# Nanobody variants against a Bathyarchaeota peroxiredoxin

The target was a peroxiredoxin from Candidatus Bathyarchaeota, possibly a single domain of it, and the binder was a 120-residue nanobody.

Target sequence: MGKKAFIINTASYERVAYALSIAATSAILGEKVSVLFGYGGILRLKKGYVDKIGEETDERLRKVLSGWVEKGGLLKISEIMRLIRSFGGKVYACPTAMALHDLTRDDLIDNVDDVRGLVSFLIEEAKDAVIIYV

Starting nanobody: QVQLVESGGGLVQPGGSLRLSCAASGFTFSESIMSWVRQAPGEGFEWVSSILPDGSTRDGDSAKGRFTTSRDDAKNTLYLQMSNLQPEDTGVYYCATVSYFFDIPIKMSWGQGTQVTVSS

Predicted structure:
Amino acid sequence: MGKKAFIINTASYERVAYALSIAATSAILGEKVSVLFGYGGILRLKKGYVDKIGEETDERLRKVLSGWVEKGGLLKISEIMRLIRSFGGKVYACPTAMALHDLTRDDLIDNVDDVRGLVSFLIEEAKDAVIIYV
Amino acid sequence: QVQLVESGGGLVQPGGSLRLSCAASGFTFSESIMSWVRQAPGEGFEWVSSILPDGSTRDGDSAKGRFTTSRDDAKNTLYLQMSNLQPEDTGVYYCATVSYFFDIPIKMSWGQGTQVTVSS
């Protein structure tokens, strides 16, 4: 069965949510899935920010996305991450990204499996994987 | 309203067999991907298997050669036949399904789980 490694460097809601939907579906179909949040993407692991649809998200999409999420027609980013982890997928926080945003582990949601640097991620989680950069 | 009820768990000796069942209602079972997921004490979730509407299966490494996943669409029931069970197979086994709107997951539904314990 295949292996996918996601590197998420953006905080844009629509880009992150769709990438995580690919990750979740891949995990449901039995692929080994790992997700690393780096640079601006780390904000989607920050308490109080995970599901926010604000200035980081394309202005033209904010109302549309908020409307669909409120109606239950789209899962929140937090719910997609829970889905990924429920099917054995792993969610990692990049320590460089944490430092850039002055974040400690206590500032992150509980649903983070580990703090993992890019080198370690590329050597282990991304080895022989299809890499999806967002 | 989606309901998933697992049964068939229990205590078994190493090398033994168990057959798990999951009774489903509240959705079109025959058109859904159904999955087994397990959780050992103090561990994260581990994907065991998925079965597609056409009956084809995807098996996790722990399930290959030992577990067989099947479905009976007439009875809305998912099955997991486990053989040659080992202590590391101990855990709570969940029946799960994800509802999609086109390509996007919109709802995850779980059963309450059934306990499988493998010990001497």
């Amino acid at each position: 069965m295949g292996k996918k490694a996601f590197i998420i460097n953006t905080a844009s809601y629509e880009r992150v949510a769709y990438a995580l939907s690919i990750a979740a579906t891949s995990a449901i179909l039995g692929e080994k899935v790992s997700v690393l949040f780096g640079y601006g993407g780390i904000l989607r692991l920050k308490k109080g920010y995970v599901d926010k649809i604000g200035e980081e998200t394309d202005e033209r999409l904010r109302k549309v996305l908020s409307g669909w999420v409120e109606k239950g027609g789209l899962l929140k980013i937090s719910e997609i991450m829970r889905l990924i982890r429920s099917f054995g997928g792993k969610v990692y926080a990049c320590p460089t990204a944490m430092a850039l945003h002055d974040l400690t582990r206590d500032d992150l949601i509980d649903n983070v499996d580990d703090v993992r640097g890019l080198v370690s991620f590329l050597i282990e989680e991304a080895k022989d994987a299809v890499i999806i950069y967002v | 309203q989606v309901q998933l009820v697992e049964s068939g768990g229990g205590l078994v000796q190493p090398g033994g067999s168990l057959r798990l069942s999951c009774a489903a209602s509240g959705f079109t079972f025959s058109e859904s991907i159904m999955s087994w997921v397990r959780q050992a004490p103090g561990e994260g979730f581990e994907w065991v298997s998925s079965i597609l509407p056409d009956g084809s299966t995807r098996d996790g490494d722990s399930a290959k050669g030992r577990f067989t996943t099947s479905r009976d669409d007439a009875k809305n029931t998912l099955y997991l036949q486990m053989s040659n069970l080992q202590p590391e197979d101990t855990g709570v086994y969940y029946c799960a399904t994800v509802s999609y709107f086109f390509d996007i997951p919109i709802k995850m539904s779980w059963g309450q789980g059934t306990q499988v314990t493998v010990s001497s």

The target's site was largely helical. It combined hydrophobic side chains (Tyr18, Ile28, Leu29, Leu83, Phe87) with small polar ones (Ser21, Thr25, Ser86), bordered by loop residues including Met1, Gly30 and Gly72 to Leu75. The starting nanobody covered it with all three CDRs and several framework residues. Numbering runs sequentially along each chain, without an antibody scheme.

Binding was never measured; every structure and outcome here is a computational prediction.

## 1. Ser99→Leu, Asp103→Gly, Ile106→Val

In the binder's CDR3, Ser99 and Asp103 had no steady contacts, while Ile106 grazed target Gly73 and Leu75. Following these substitutions, the complex was predicted to be more stable than the starting one, and all three were kept. Val106 additionally brushed target Gly72, Leu99 and Gly103 made no steady contacts, and binder Val98 lost target Phe87. These contacts did not explain the gain.

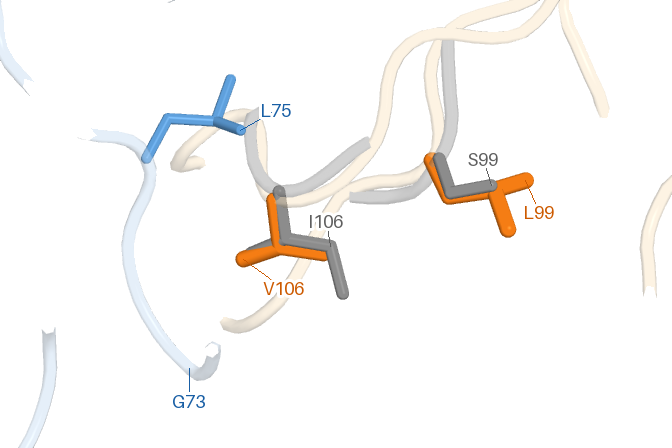
Ile106→Val and Ser99→Leu with target Gly73 and Leu75, showing old side chains in gray, new ones in orange and target residues in blue. Each close-up shows one of several predicted models, with close polar atoms joined by dashes; a bond that most other predictions lack is treated as absent in the text.

## 2. Asp59→Arg, Val98→Phe, Tyr100→Phe

Asp59 in CDR2 lightly touched target Met1. In CDR3, Val98 lay against target Ile28 and Leu83, and Tyr100 both packed against and hydrogen-bonded to target Thr25. The substitutions made the nanobody a far worse predicted binder than the best design so far, and were dropped. Arg59 had no steady partner and Phe98 reached target Phe87. Phe100 kept its packing but had no hydroxyl for the hydrogen bond, one plausible cost.

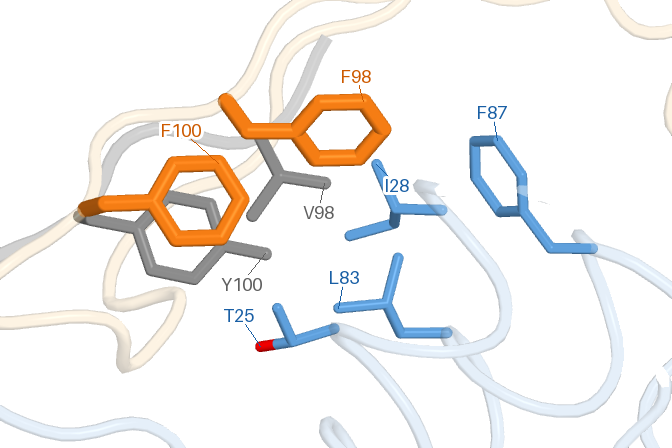
Val98→Phe and Tyr100→Phe with target Thr25, Ile28, Leu83 and Phe87.

## 3. Ile33→Phe, Ser35→Thr, Val106→Leu

In CDR1, Ile33 skimmed target Ile28 and Leu29, and Ser35 sat against target Phe87; Val106 brushed the target's Gly72 loop. Against the best design so far, this variant's prediction was far worse, and it was discarded. It could not be placed reliably on the target. All three side chains had grown, so crowding was possible.

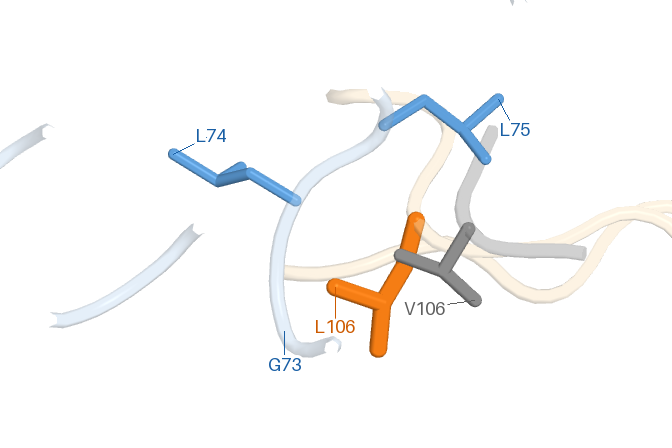
Val106→Leu with target Gly73, Leu74 and Leu75.

## 4. Pro105→Leu, Val106→Leu

Pro105 in CDR3 rested on target Ser21, and Val106 only skirted the target's Gly72 loop. With two leucines, the modelled complex was less stable, and neither was kept. Yet contacts increased: Leu105 packed against target Ser21, Leu75 and Ile80 and formed a backbone hydrogen bond with Leu75, while Leu106 met target Gly73. Proline restricts the backbone, and losing that stiffness may have outweighed the added packing.

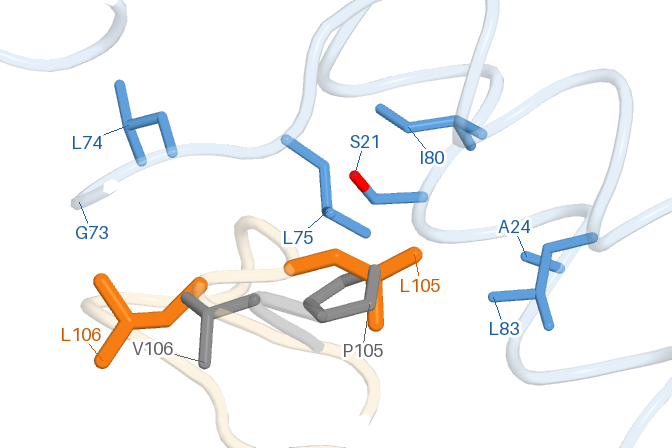
Pro105→Leu and Val106→Leu with target residues including Ser21, Gly73, Leu75 and Ile80.

## 5. Thr57→Val, Phe101→Arg

Neither Thr57 in CDR2 nor Phe101 in CDR3 had a steady contact, although Phe101 had met target Trp68 in the starting design. The pair improved predicted binding, and this became the best design so far. Neither new residue engaged the target steadily, leaving the gain unexplained.

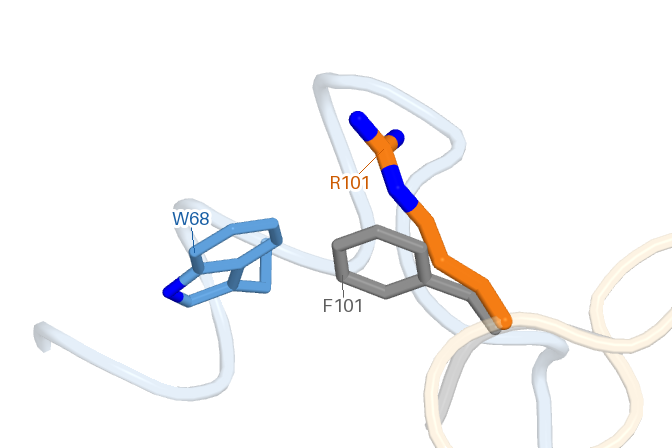
Phe101→Arg with target Trp68.

## 6. Ser50→Arg, Pro105→Leu, Val106→Thr

Ser50 in CDR2 hydrogen-bonded to the backbone of target Ile28, Pro105 lay on target Ser21, and Val106 grazed the target's Gly72 loop. The variant fared far worse in prediction than the best design so far and was set aside. Arg50 traded the hydrogen bond for packing against target Leu29. Leu105 made backbone hydrogen bonds to target Ser21 and Leu75, and Thr106 met target Gly73. The nanobody shifted, taking its Ser35 and Trp47 off target Phe87, perhaps because arginine could not fit serine's space.

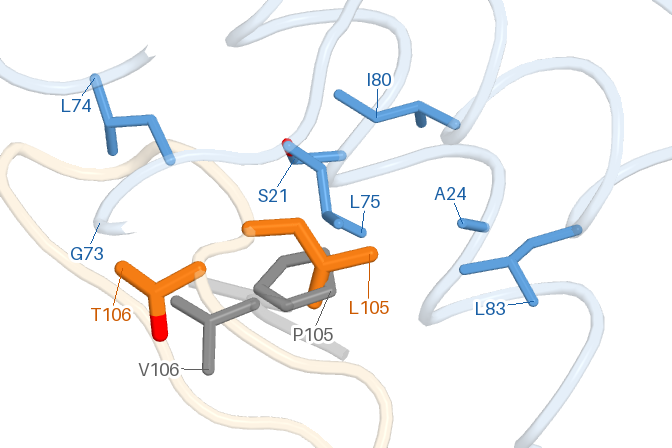
Pro105→Leu and Val106→Thr with target residues including Ser21, Gly73 and Leu75.

## 7. Ser50→Ile, Asp59→Phe, Pro105→Ser

Binder Ser50 bonded to the target's Ile28 backbone, Asp59 brushed target Met1, and Pro105 rested on target Ser21. After these substitutions, predicted stability fell sharply, and none was retained. No dependable binding arrangement emerged. Isoleucine cannot supply serine's hydrogen bond and serine lacks proline's rigidity, so either could have contributed.

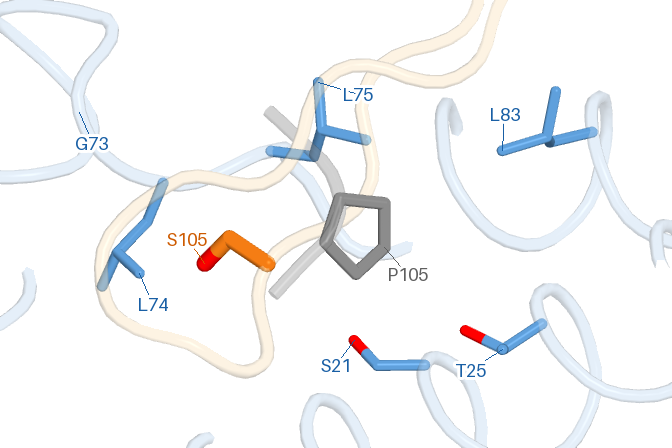
Pro105→Ser with target residues including Ser21, Thr25 and Leu75.

## 8. Met108→Gly

Met108 in CDR3 packed against target Leu83 and Phe87. Glycine made the nanobody bind better in the model and was carried forward. Gly108 only grazed Leu83, but new packing appeared elsewhere: binder Ile33 against target Ile28, Arg58 against target Leu29, and Ala96 against target Phe87. Removing the long side chain probably let the surrounding surface settle closer to the helices.

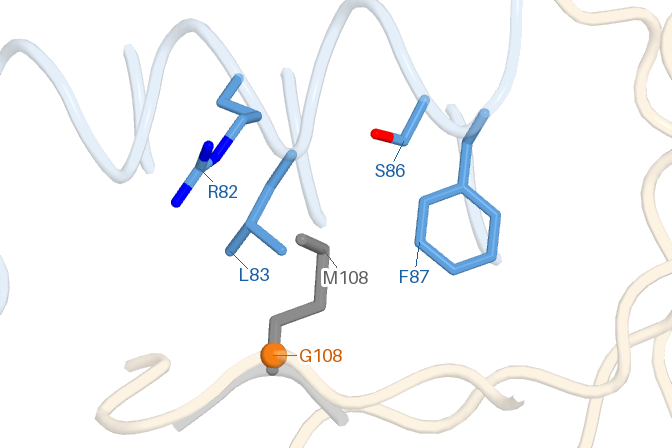
Met108→Gly with target Arg82, Leu83, Ser86 and Phe87.

## 9. Glu31→Lys

Glu31 in CDR1 had no steady contact with the target. The variant was predicted to be about equivalent to the best design so far, which stayed unchanged. Lys31 found no partner either, so the charge reversal was probably too remote to matter.

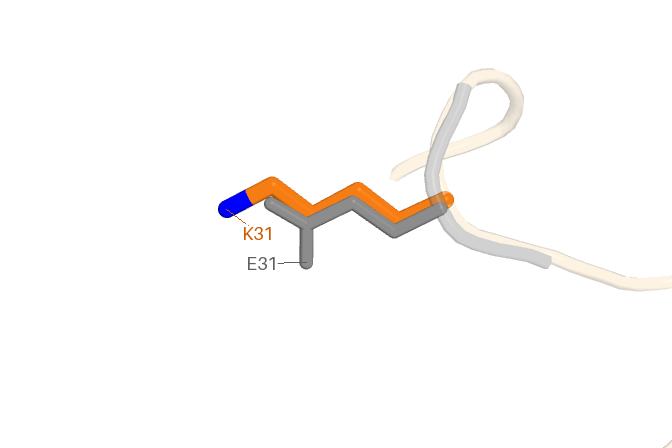
Glu31→Lys, with no target residue near enough to draw.

## 10. Ser56→Glu, Gly103→Asp, Gly108→Ala

Ser56 in CDR2 and Gly103 in CDR3 lacked steady contacts, and Gly108 just reached target Leu83. Following the substitutions, the computed complex was less stable, and they were dropped. Neither acidic residue engaged the target. Ala108 packed against Leu83, but binder Arg58, Val98 and Ile104 lost packing with target Leu29, Phe87 and Leu74, respectively. Even a methyl group may have acted as a spacer, though the added charges could also have mattered.

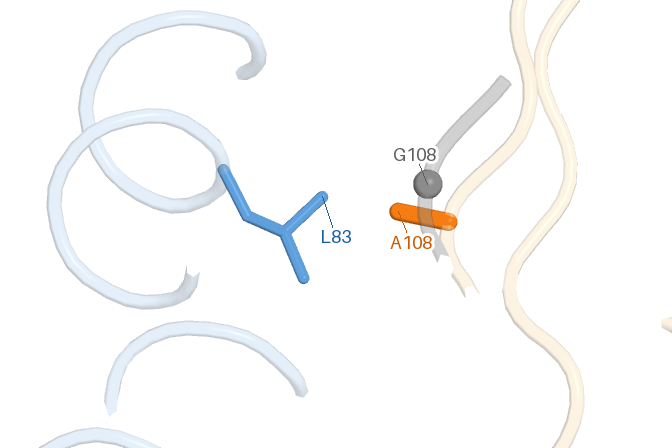
Gly108→Ala with target Leu83.

## 11. Pro105→Thr, Gly108→Ile

Binder Pro105 sat on target Ser21, and Gly108 skimmed target Leu83. These substitutions left predicted binding far worse and were not kept. Thr105 hydrogen-bonded to target Ser21 and Leu75, and Ile108 packed against Leu83. However, the nanobody moved, and its Ser35 and Trp47 left target Phe87 to bond with the target's Ile28 backbone. The new polar contacts apparently did not repay the displacement.

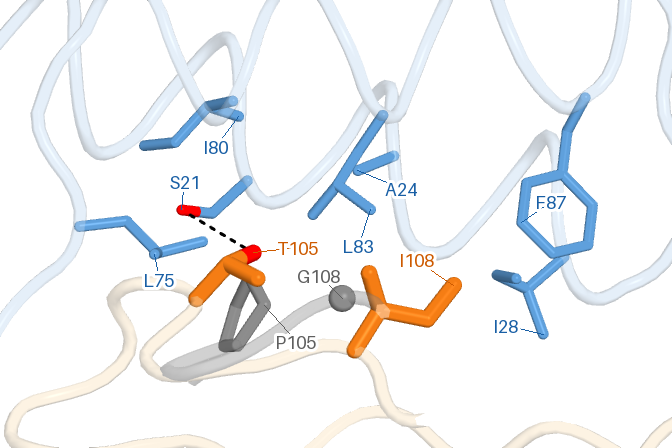
Pro105→Thr and Gly108→Ile with target residues including Ser21, Leu75, Leu83 and Phe87.

## 12. Ser35→Asn, Arg58→Asn, Tyr100→His

Binder Ser35 touched target Phe87. Arg58 in CDR2 packed against target Leu29 and bonded to its backbone, while Tyr100 packed and bonded with target Thr25. Compared with the best design so far, the prediction was much worse, and the variant was discarded. Asn35 still met Phe87, and both hydrogen bonds survived. Asn58 now lay against target Met1 instead of Leu29, and His100 lost its packing, suggesting that the hydrogen bonds alone were not enough.

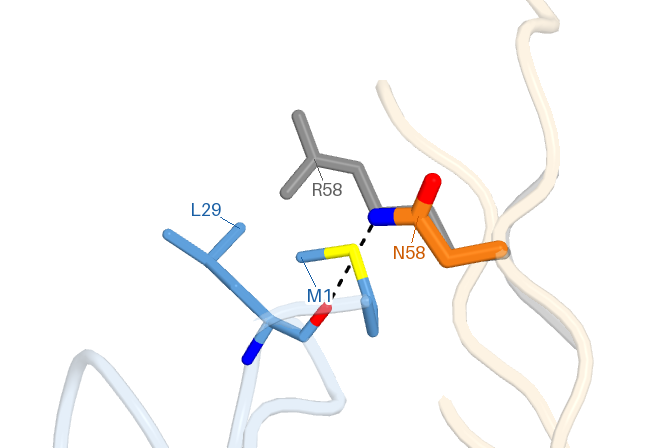
Arg58→Asn with target Met1 and Leu29.

## 13. Leu52→Ile, Arg58→Val, Gly108→Leu

In CDR2, Leu52 grazed target Leu29 and Arg58 gripped it; Gly108 brushed target Leu83. With these substitutions, the complex was predicted to be far less stable, and none was kept. Ile52 behaved much like leucine, while Val58 lost the hydrogen bond and packed against target Met1. Leu108 met Leu83, but binder Ala96 and Val98 lost target Phe87, consistent with bulk at 108 holding the surfaces apart.

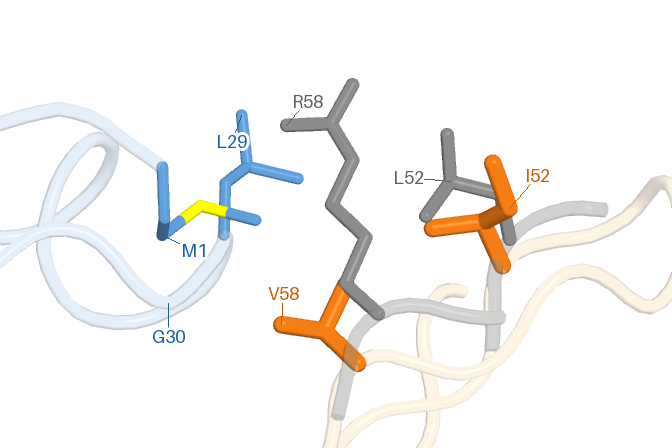
Arg58→Val and Leu52→Ile with target Met1, Leu29 and Gly30.

## 14. Ser50→Asn, Phe102→Tyr

Binder Ser50 bonded to the target's Ile28 backbone, and Phe102 in CDR3 had no steady partner. The pair greatly weakened modelled binding and was dropped. Asn50 preserved the bond and Tyr102 reached target Trp68, but packing was lost at target Ile28, Leu29 and Leu74. Asparagine may have been too large, or the tyrosine may have pulled CDR3 aside.

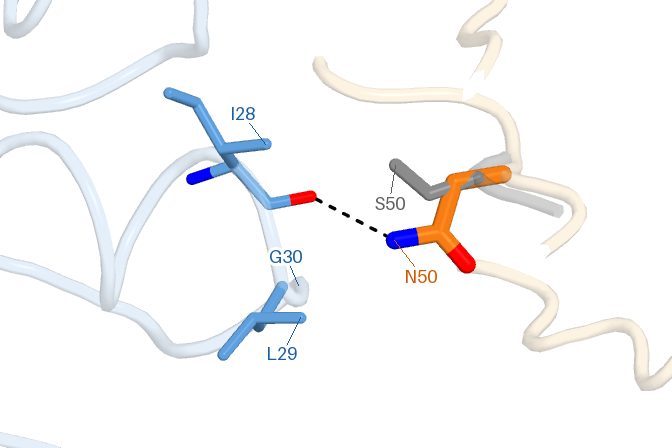
Ser50→Asn with target Ile28, Leu29 and Gly30.

## 15. Tyr100→Asn, Val106→Ala

Binder Tyr100 held target Thr25 by packing and a hydrogen bond, and Val106 skirted the target's Gly72 loop. The variant came out far below the best design so far in prediction and was set aside. Asn100 made no steady contact, and Ala106 only brushed target Leu75. Binder Leu99 and Gly103 took up contacts with Thr25, but these seemed a poor replacement for tyrosine's ring and hydroxyl.

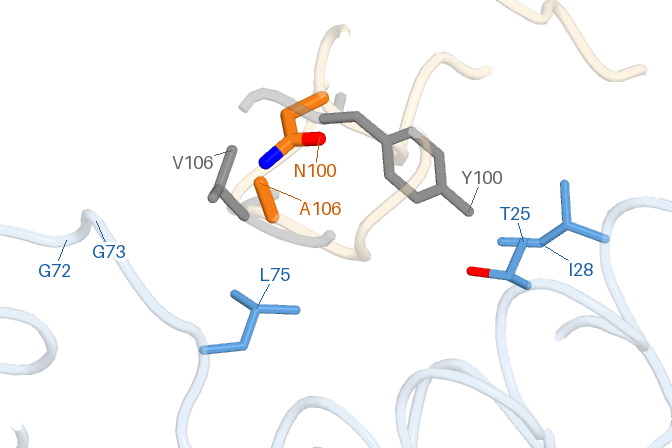
Tyr100→Asn and Val106→Ala with target residues including Thr25, Ile28 and Leu75.

## 16. Leu52→Asp

Binder Leu52 made only light contact with target Leu29. Following this substitution, the computed complex was less stable, so leucine stayed. Asp52 had no steady partner, binder Arg58 lost its bond to the Leu29 backbone, and packing was lost at target Ile28 and Tyr18. A charge beside this hydrophobic patch was probably unfavorable.

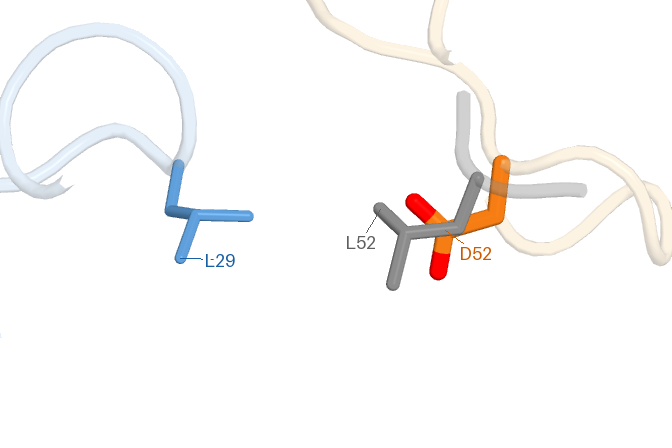
Leu52→Asp with target Leu29.

## 17. Ser35→Gln, Ser50→Gly, Asp59→Asn

Binder Ser35 lay against target Phe87, Ser50 bonded to the target's Ile28 backbone, and Asp59 now had no steady contact. The substitutions made the nanobody a much poorer predicted binder and were discarded. Gln35 kept Phe87 and Asn59 grazed target Met1, but Gly50 lost the hydrogen bond. That loss, or glutamine's extra bulk, may have been responsible.

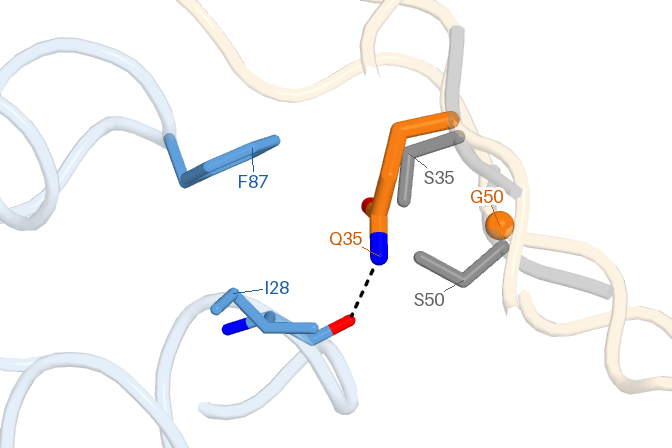
Ser35→Gln and Ser50→Gly with target Ile28 and Phe87.

## 18. Arg58→Trp, Ile104→Tyr

Binder Arg58 packed and bonded with target Leu29, while Ile104 in CDR3 bridged target Tyr18 and Leu74. Against the best design so far, the prediction was worse, and neither substitution was kept. Trp58 merely brushed Leu29, and Tyr104 retained only Tyr18. Binder Trp47 gained a bond to the target's Ile28 backbone, but the two rings apparently fitted less well than the residues they replaced.

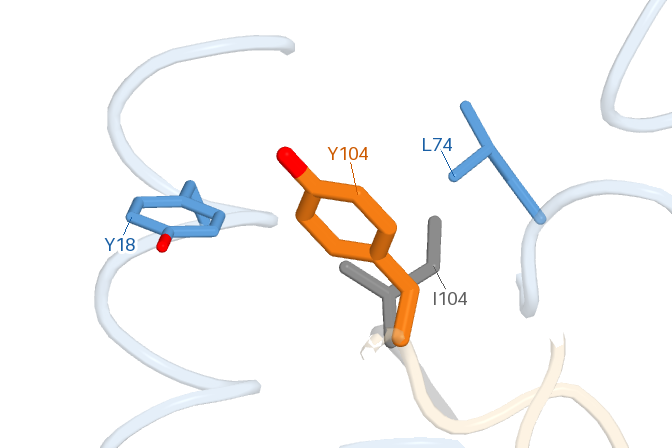
Ile104→Tyr with target Tyr18 and Leu74.

## The final design

The best design overall was variant 8, carrying Thr57→Val, Ser99→Leu, Phe101→Arg, Asp103→Gly, Ile106→Val and Met108→Gly. It was predicted to be far better than the start, with a confidently modelled interface.

Final nanobody: QVQLVESGGGLVQPGGSLRLSCAASGFTFSESIMSWVRQAPGEGFEWVSSILPDGSVRDGDSAKGRFTTSRDDAKNTLYLQMSNLQPEDTGVYYCATVLYRFGIPVKGSWGQGTQVTVSS

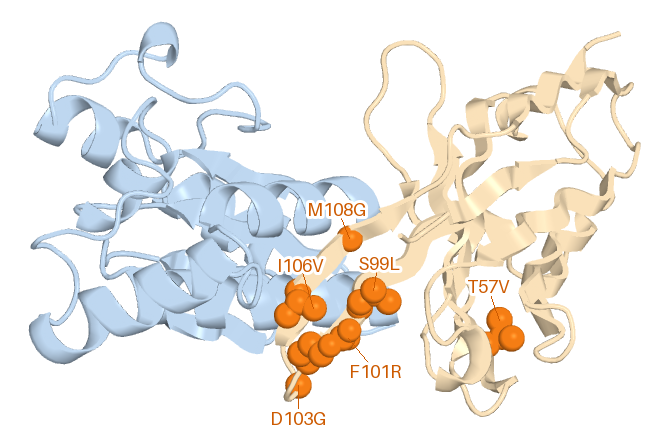
The final complex, with the target pale blue, the binder pale orange and side chains differing from the start as orange spheres.

## What this target wants from a binder

The predictions favored close hydrophobic packing supported by a few hydrogen bonds. Binder Ser35, Val37, Trp47, Ala96 and Val98 surrounded target Phe87. Val98 also shared target Ile28 with Ile33 and target Leu83 with Trp110, while Phe45 covered target Ser86 and Ile104 spanned target Tyr18 and Leu74.

Three binder residues supplied the hydrogen bonds: a small Ser50 to the target's Ile28 backbone, a long Arg58 to its Leu29 backbone, and an aromatic Tyr100 to its Thr25. The latter two also packed against their partners. The predictions likewise favored a rigid proline at binder position 105 and a small serine at 35. Every variant replacing any of these five fared worse, though always with other substitutions present.

Single substitutions gave the clearest evidence: glycine was favored over methionine at binder position 108 and leucine over aspartate at 52, while charge reversal at 31 made little difference. The predictions argued against bulk at 108, negative charge beside target Leu29, and extra local contacts gained at the expense of the packing around target Phe87.